# Reading a nanobody interface with a CdiI immunity protein

The target is a CdiI immunity protein domain-containing protein, and the sequence here may be just one domain of it. The binding site is mostly helical, mixing acidic side chains and lysines with exposed hydrophobic residues.

Target sequence: MIKLMPDYQCFPLWEYDEFGLVANLNPEDLPISKVLIDKLILWSDMYDETLCLDDPINSAFKSIQDERKFKLLGSELFDLLREELTGQYDVIYQS

The binder is a 120-residue nanobody (VHH), starting from this sequence: EVQLVESGGGVVQPGGSLRLSCAASGFSLLFYAIYWYRQAAGIERELIASIISRRGINYVDSVKGRFTISRDNSENTMYLQMNSLRAEDTGLYYCAAADMTRRDPEPEYWGQGTLVTVSS

Co-folded model of the target and the binder:
Amino acid sequence: MIKLMPDYQCFPLWEYDEFGLVANLNPEDLPISKVLIDKLILWSDMYDETLCLDDPINSAFKSIQDERKFKLLGSELFDLLREELTGQYDVIYQS
Amino acid sequence: EVQLVESGGGVVQPGGSLRLSCAASGFSLLFYAIYWYRQAAGIERELIASIISRRGINYVDSVKGRFTISRDNSENTMYLQMNSLRAEDTGLYYCAAADMTRRDPEPEYWGQGTLVTVSS
């Protein structure tokens, strides 16, 4: 099972098995298109831009519009991952 | 108004350096892949460098090791650092941006270009 979930300074893909968390997955290691790999990594970059290193608890997007676009792109990535990984992995999304 | 504006072009001797800038206005580069193209007189525009993401940075062989593409999202600006310049680097340099929220992203915004002349 693969979870799509943004987190700071890591890949937004997490592998789980029956025993729990297995790995933070590099998108380049999955059988998915180069376009999808590029979008996943850029989506992670967008999330990293919110990190306030001096005051991490107050990390946020600069605007409501940026946050909405981030979430919309996340939904599209979830759909693309399910399509391209059909029959190989179950995918869940946690924004 | 949506714009990309290049600057930093000029005349430089072989072996010299220039830093090109491309400022975006009217939109945020955060969601965009960024590109530099060049066009020598009488030939078609060629892609020379791109950043799709922090792991998707590409160069054509003729500039690899000499040119560095970068971006500063806080300044809404992309850059091209050009070192060890050669006469064949002479041309008009364009920045471009592609909206990564589109299904099949491709460059859609372009600057007017900045001229780089490498001559002794």

Nothing here is measured: all structures and effects on binding are computed predictions. Residues are numbered sequentially along each chain, without an antibody numbering scheme.

At the start, all three of the binder's complementarity-determining regions (CDRs) meet the target. In CDR1, Leu30 and Phe31 lie against target Met46 and Asp66. CDR2 covers target Asp38, Ile41 and Leu42 and reaches Asp45 and Asp48, while CDR3 gathers around target Lys39. Each mutant is built on and compared with the baseline, the best design so far.

## 1. p.Pro105Gly

p.Pro105Gly on the binder: predicted binding is down against the baseline. Pro105 in CDR3 rests on target Lys39, and with glycine there the binder cannot be placed reliably. Proline restricts the backbone and offers a nonpolar ring, so glycine may cost both loop rigidity and contact surface. Proline stays.

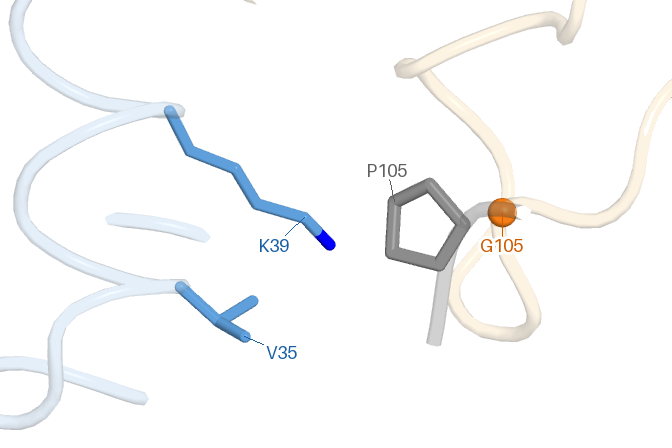
p.Pro105Gly near target Val35 and Lys39, with the old side chain in gray, the new residue in orange and target residues in blue. Only one of the repeated predictions is pictured each time, with dashes for its possible hydrogen bonds; some don't hold up in repeat predictions, and the text doesn't count them.

## 2. p.Leu29Ile + p.Glu106Val

The predicted effect of p.Leu29Ile + p.Glu106Val on binding, judged against the baseline, is neutral. Neither position, in CDR1 and CDR3 respectively, touches the target consistently before or after. Elsewhere, binder Ser53 and Arg55 gain contacts with target Asp45, while contacts with target Ile41, Ser44 and Glu49 are lost. These shifts may cancel, and neither mutation is kept.

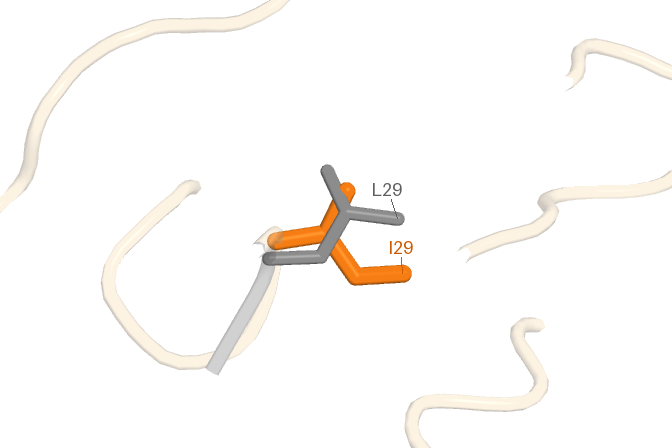
p.Leu29Ile, with no target residue close enough to be drawn.

## 3. p.Arg54Tyr

Swap in p.Arg54Tyr and the nanobody ends up a weaker predicted binder. Arg54 in CDR2 forms salt bridges with target Asp45 and Asp48, hydrogen-bonds to Ser44 and lies against Ile41. The mutant has no dependable binding geometry. Tyrosine lacks the positive charge that suits this acidic patch, which probably explains the loss. Arginine remains.

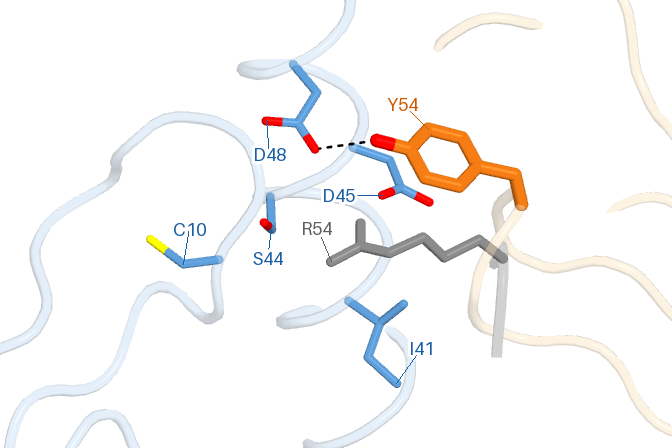
p.Arg54Tyr beside target Ile41, Ser44, Asp45 and Asp48.

## 4. p.Ile34Val + p.Arg55Ser

The binder bearing p.Ile34Val + p.Arg55Ser is predicted to perform like the baseline. Position 34 in CDR1 makes no lasting target contact with either residue. Arg55 in CDR2 lies against target Phe11 and Ile41, whereas serine only grazes Glu28 and Ile41. A long side chain at 55 therefore seems dispensable in this setting. The baseline is unchanged.

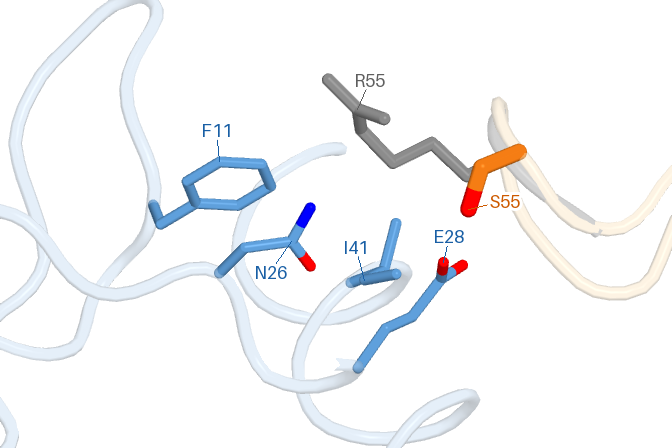
p.Arg55Ser near target Phe11, Asn26, Glu28 and Ile41.

## 5. p.Met100Leu + p.Glu108Asp

With p.Met100Leu + p.Glu108Asp on the binder, computed binding is down against the baseline. In CDR3, Met100 sits against target Lys39 and Leu42, while Glu108 has no regular target partner. Branched leucine may fit less well than flexible methionine, but the mutant's placement is uncertain and either mutation could be responsible. Both are dropped.

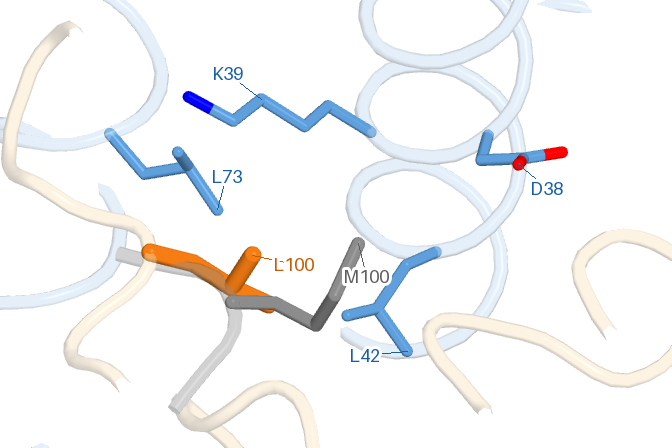
p.Met100Leu among target Asp38, Lys39, Leu42 and Leu73.

## 6. p.Met100Asp + p.Pro105Met

The effect of p.Met100Asp + p.Pro105Met on binding is a predicted reduction from the baseline. Both original CDR3 residues touch target Lys39, and no trustworthy complex emerges without them. Aspartate could in principle pair with that lysine, but it would also bring charge near hydrophobic target Leu42. Losing proline may loosen the loop as well. Neither mutation is kept.

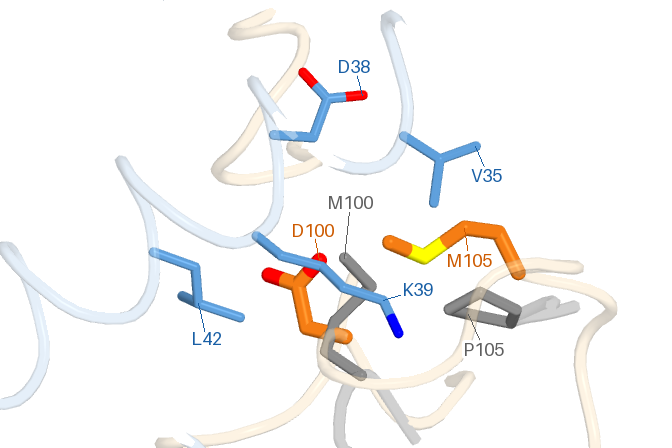
p.Met100Asp + p.Pro105Met laid onto the earlier design's pose, near target Val35, Asp38, Lys39 and Leu42.

## 7. p.Ser53Asn

Swap in p.Ser53Asn and the nanobody ends up a stronger predicted binder. This CDR2 position keeps its contact with target Ile41 and Leu42 and adds a hydrogen bond to the backbone of target Asp38. Asparagine's amide apparently reaches a partner that the shorter serine misses. Binder Arg54 also gains a hydrogen bond to the target Cys10 backbone, and binder Met100 settles against Asp38. This mutant becomes the baseline.

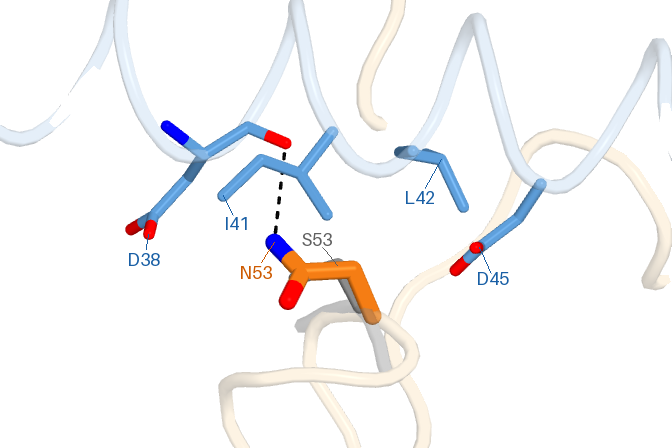
p.Ser53Asn beside target Asp38, Ile41, Leu42 and Asp45.

## 8. p.Asn53Val + p.Pro105Ala

The binder bearing p.Asn53Val + p.Pro105Ala is predicted to underperform the baseline by a wide margin. Its bound arrangement is unresolved. Valine's side chain cannot hydrogen-bond to target Asp38, and alanine lacks the ring that rests on target Lys39. Either loss could matter, and the pair is discarded.

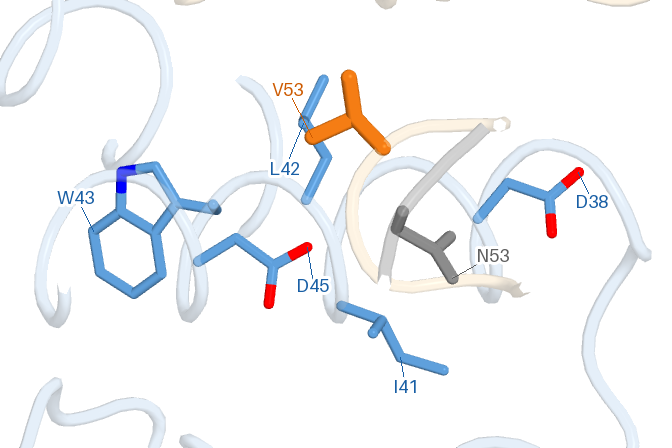
p.Asn53Val laid onto the earlier design's pose, near target Asp38, Ile41 and Leu42.

## 9. p.Asn53Arg

p.Asn53Arg on the binder: predicted binding is sharply down against the baseline. Asn53 sits close against the target helix at Asp38, Ile41 and Leu42, and the arginine mutant finds no convincing fit. Although positive charge looks attractive near an acidic surface, arginine is probably too long for this space. Asparagine stays.

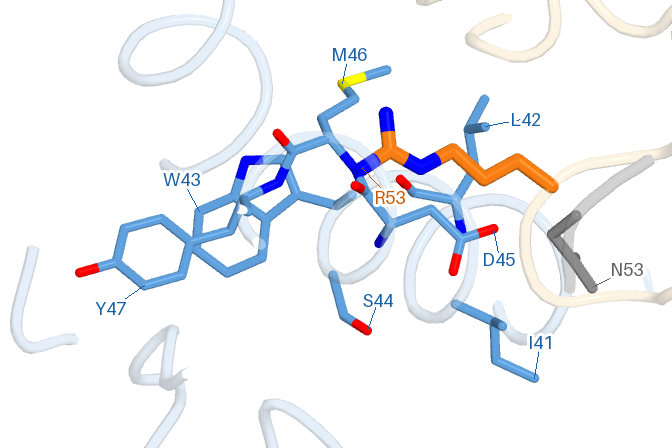
p.Asn53Arg laid onto the earlier design's pose, near target Ile41, Leu42, Asp45 and Met46.

## 10. p.Arg103Lys

The computed effect of p.Arg103Lys on binding, judged against the baseline, is neutral. In this baseline, Arg103 of CDR3 only brushes target Val35 and Lys39. The new lysine hydrogen-bonds to Lys39 through its backbone. With charge conserved, the choice between these side chains seems to matter little, and arginine is retained.

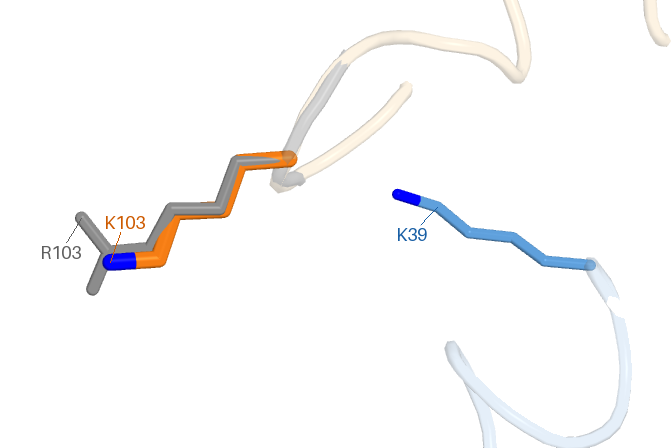
p.Arg103Lys beside target Lys39.

## 11. p.Ile52Met

Swap in p.Ile52Met and the nanobody is predicted to end up a much weaker binder. Ile52 in CDR2 leans on target Asp38, and the methionine mutant cannot be positioned with confidence. Both residues are hydrophobic, so shape may be the issue: compact, branched isoleucine could support the loop in a way that a longer, flexible chain cannot. The mutation is dropped.

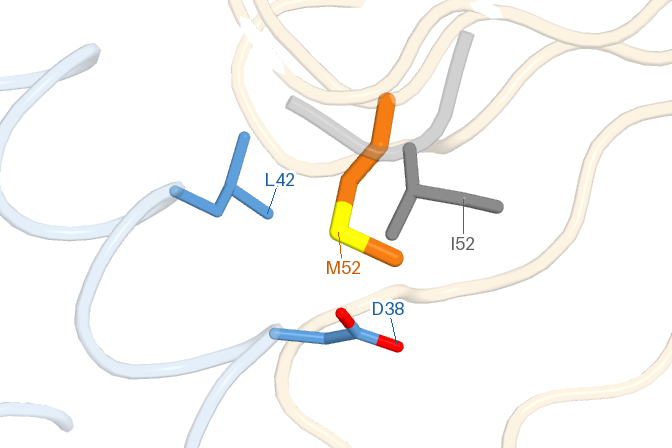
p.Ile52Met laid onto the earlier design's pose, near target Asp38 and Leu42.

## 12. p.Ile52Phe

The binder bearing p.Ile52Phe falls far short of the baseline in predicted binding. Again there is no reliable complex to show what replaces the contact with target Asp38. An aromatic ring may crowd this spot, consistent with position 52 needing a particular shape as well as hydrophobicity. Isoleucine stays.

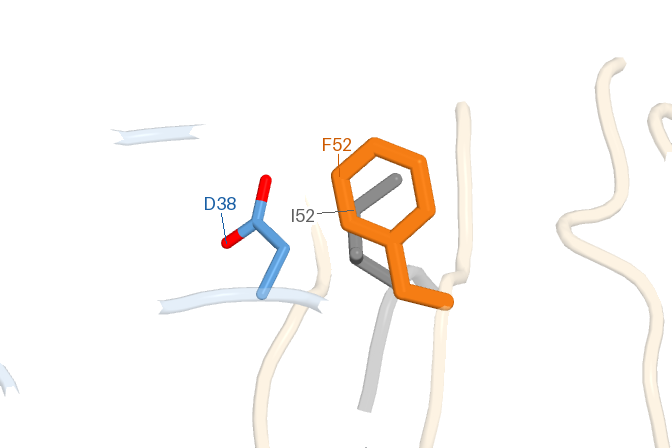
p.Ile52Phe beside target Asp38.

## 13. p.Leu30Arg + p.Asn53Ser

With p.Leu30Arg + p.Asn53Ser on the binder, modelled binding is down against the baseline. Leu30 in CDR1 lies against target Met46, Glu49 and Asp66. Arginine forms salt bridges with those acidic residues but leaves Met46. Serine at 53 gives up the hydrogen bond to the target Asp38 backbone, and binder Arg54 loses its bonds to target Cys10 and Ser44.

Binder framework residue Asn73 gains a hydrogen bond to target Glu49, but the new polar contacts apparently do not repay the losses. Neither mutation is kept.

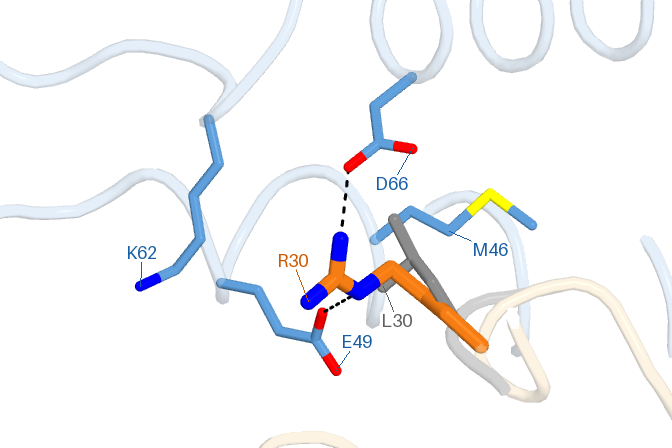
p.Leu30Arg among target Met46, Glu49, Lys62 and Asp66.

## 14. p.Phe31Tyr + p.Arg55Tyr

The predicted effect of p.Phe31Tyr + p.Arg55Tyr on binding, judged against the baseline, is an improvement. Tyr31 in CDR1 stays against target Met46 and Lys69 but no longer touches Asp66. Binder Ser28 now hydrogen-bonds to that aspartate, and binder Leu30 reaches target Phe61. In CDR2, Tyr55 still covers target Phe11 and Ile41, though it loses the salt bridge that the baseline's arginine makes with target Glu28.

CDR1 may be better seated, but neither mutation is tested alone. Both enter the baseline.

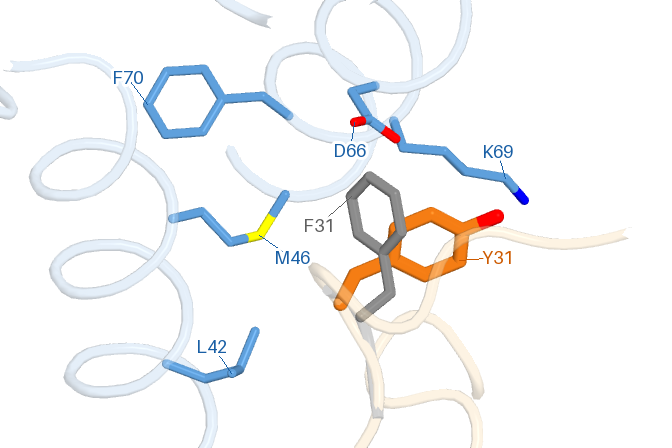
p.Phe31Tyr among target Leu42, Met46, Asp66, Lys69 and Phe70.

## 15. p.Leu30Arg + p.Asn53Ser

Swap p.Leu30Arg + p.Asn53Ser into the updated baseline and it ends up a much weaker predicted binder. Arg30 pairs with target Glu49 but gives up leucine's contacts with Met46, Phe61 and Asp66. Ser53 hydrogen-bonds to target Asp38, though no longer to its backbone, and leaves Leu42.

Binder Tyr31 takes over from Ser28 in bonding to target Asp66, and binder Tyr55 meets target Glu28. Meanwhile, binder Arg54 loses hydrogen bonds to target Ser44 and Asp45. Lost hydrophobic contact and a disturbed CDR2 may both contribute, and the pair is again rejected.

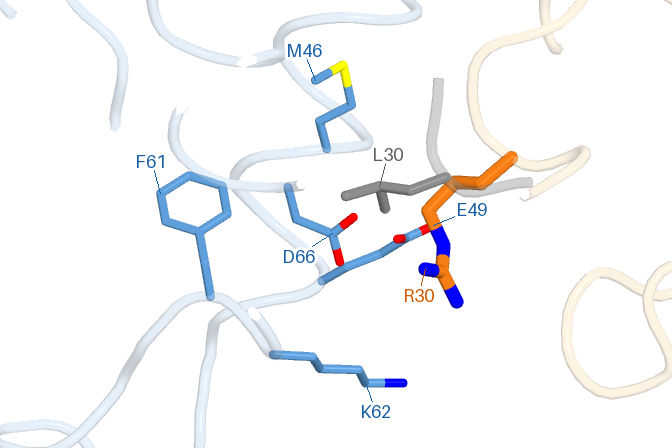
p.Leu30Arg among target Met46, Glu49, Phe61, Lys62 and Asp66.

## 16. p.Ser28Tyr + p.Pro105Ala

The binder bearing p.Ser28Tyr + p.Pro105Ala is predicted to greatly underperform the baseline. Its position on the target is uncertain. Tyrosine carries its hydroxyl much farther out than serine, probably too far to preserve the CDR1 hydrogen bond to target Asp66. Alanine also removes the proline ring beside target Lys39, so the cause cannot be assigned. Both mutations are dropped.

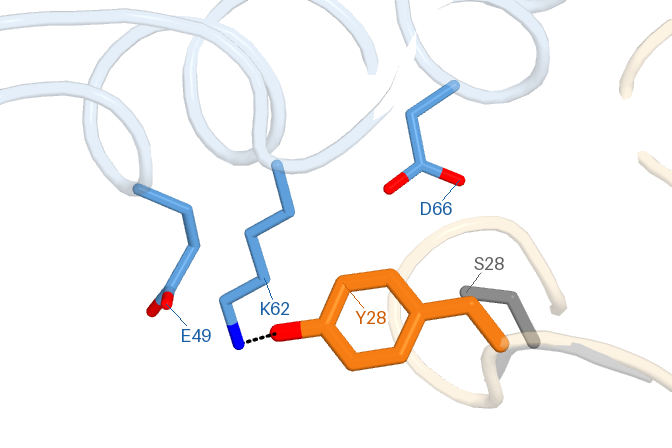
p.Ser28Tyr near target Glu49, Lys62 and Asp66.

## 17. p.Arg54Asn

p.Arg54Asn on the binder: predicted binding is steeply down against the baseline. Asparagine still touches and hydrogen-bonds to target Asp45, but the salt bridges to Asp45 and Asp48 disappear, along with the contacts to Ser44 and Ile41. Binder Tyr55 also leaves target Phe11, while the backbone of binder Asn73 gains a bond to target Lys62.

Taken with the tyrosine mutant, this suggests that hydrogen bonding cannot replace arginine's combination of charge and reach. Arg54 stays.

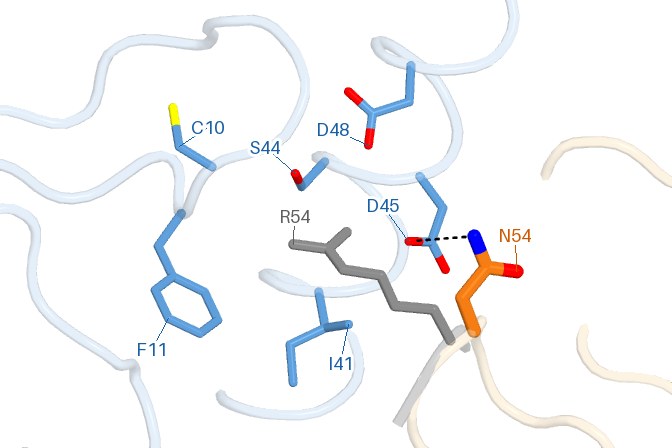
p.Arg54Asn near target Phe11, Ile41, Ser44, Asp45 and Asp48.

## 18. p.Met100His

The effect of p.Met100His on binding is a large predicted reduction from the baseline. Met100 in CDR3 lies along target Asp38, Lys39 and Leu42, and the histidine mutant yields no well-defined complex. A rigid, polar ring probably cannot follow this surface as a flexible, nonpolar chain does. Methionine remains.

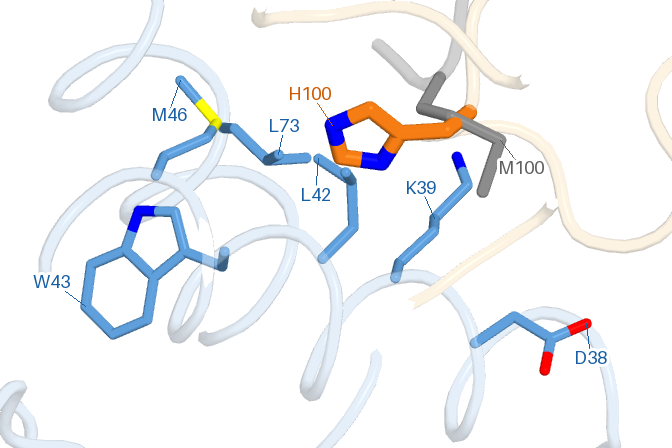
p.Met100His laid onto the earlier design's pose, near target Asp38, Lys39, Leu42 and Leu73.

## 19. p.Tyr55Arg + p.Gly56Asn

Swap in p.Tyr55Arg + p.Gly56Asn and the nanobody ends up a stronger predicted binder. Arg55 keeps the contact with target Phe11 and Ile41 and restores the salt bridge to target Glu28. Next to it in CDR2, Gly56 has no persistent target contact, whereas Asn56 hydrogen-bonds to target Asp38. Binder Asn53 gains a further bond to the same aspartate.

A fuller polar network plausibly explains the gain, though the mutations' contributions cannot be separated. Both are carried forward.

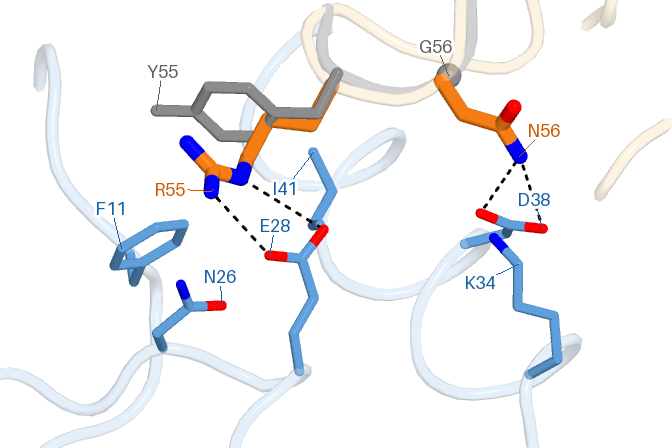
p.Tyr55Arg + p.Gly56Asn near target Phe11, Glu28, Asp38 and Ile41.

## The resulting design

The best design overall is mutant 19: EVQLVESGGGVVQPGGSLRLSCAASGFSLLYYAIYWYRQAAGIERELIASIINRRNINYVDSVKGRFTISRDNSENTMYLQMNSLRAEDTGLYYCAAADMTRRDPEPEYWGQGTLVTVSS

It differs from the start by p.Phe31Tyr + p.Ser53Asn + p.Gly56Asn, with position 55 back at arginine. It is predicted to bind far better than the starting design, and its interface is modelled with confidence.

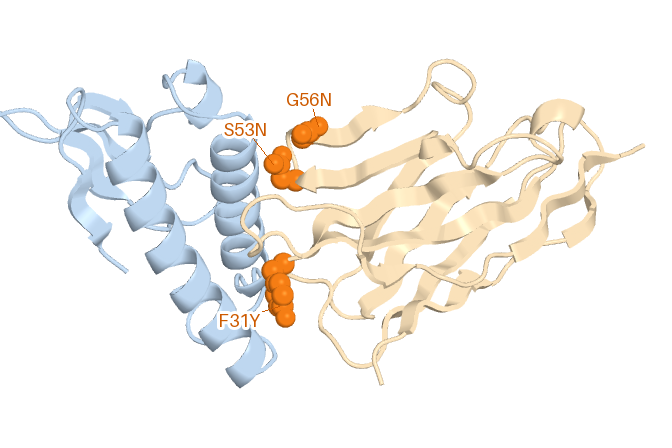
The whole final complex, with the target in pale blue, the binder in pale orange and side chains that differ from the start as orange spheres.

## What this target wants from a binder

The predictions favor a CDR2 that fits closely along the target helix from Asp38 to Asp48. On the binder, that means compact, branched isoleucine at 52, asparagine at 53 to reach the target backbone, and long, positive arginine at 54 for the acidic patch around target Asp45. Position 55 is more tolerant, although Arg55 with Asn56 is the favored pairing, engaging target Glu28 and Asp38.

On either side, the predictions favor nonpolar contact. In CDR1, leucine at 30 and an aromatic ring at 31 cover target Met46, while small, polar Ser28 bonds to target Asp66. In CDR3, flexible Met100 and rigid Pro105 rest against target Lys39, with the methionine also reaching Leu42.

The single mutants argue against longer or bulkier residues at binder position 52, arginine at 53, neutral replacements at 54, histidine at 100 and glycine at 105. Arginine at 30 and tyrosine at 28 are also disfavored, but only on evidence from paired mutations. Despite the site's many acidic residues, the predictions favor positive charge only where it fits without displacing the packing and hydrogen bonds around it.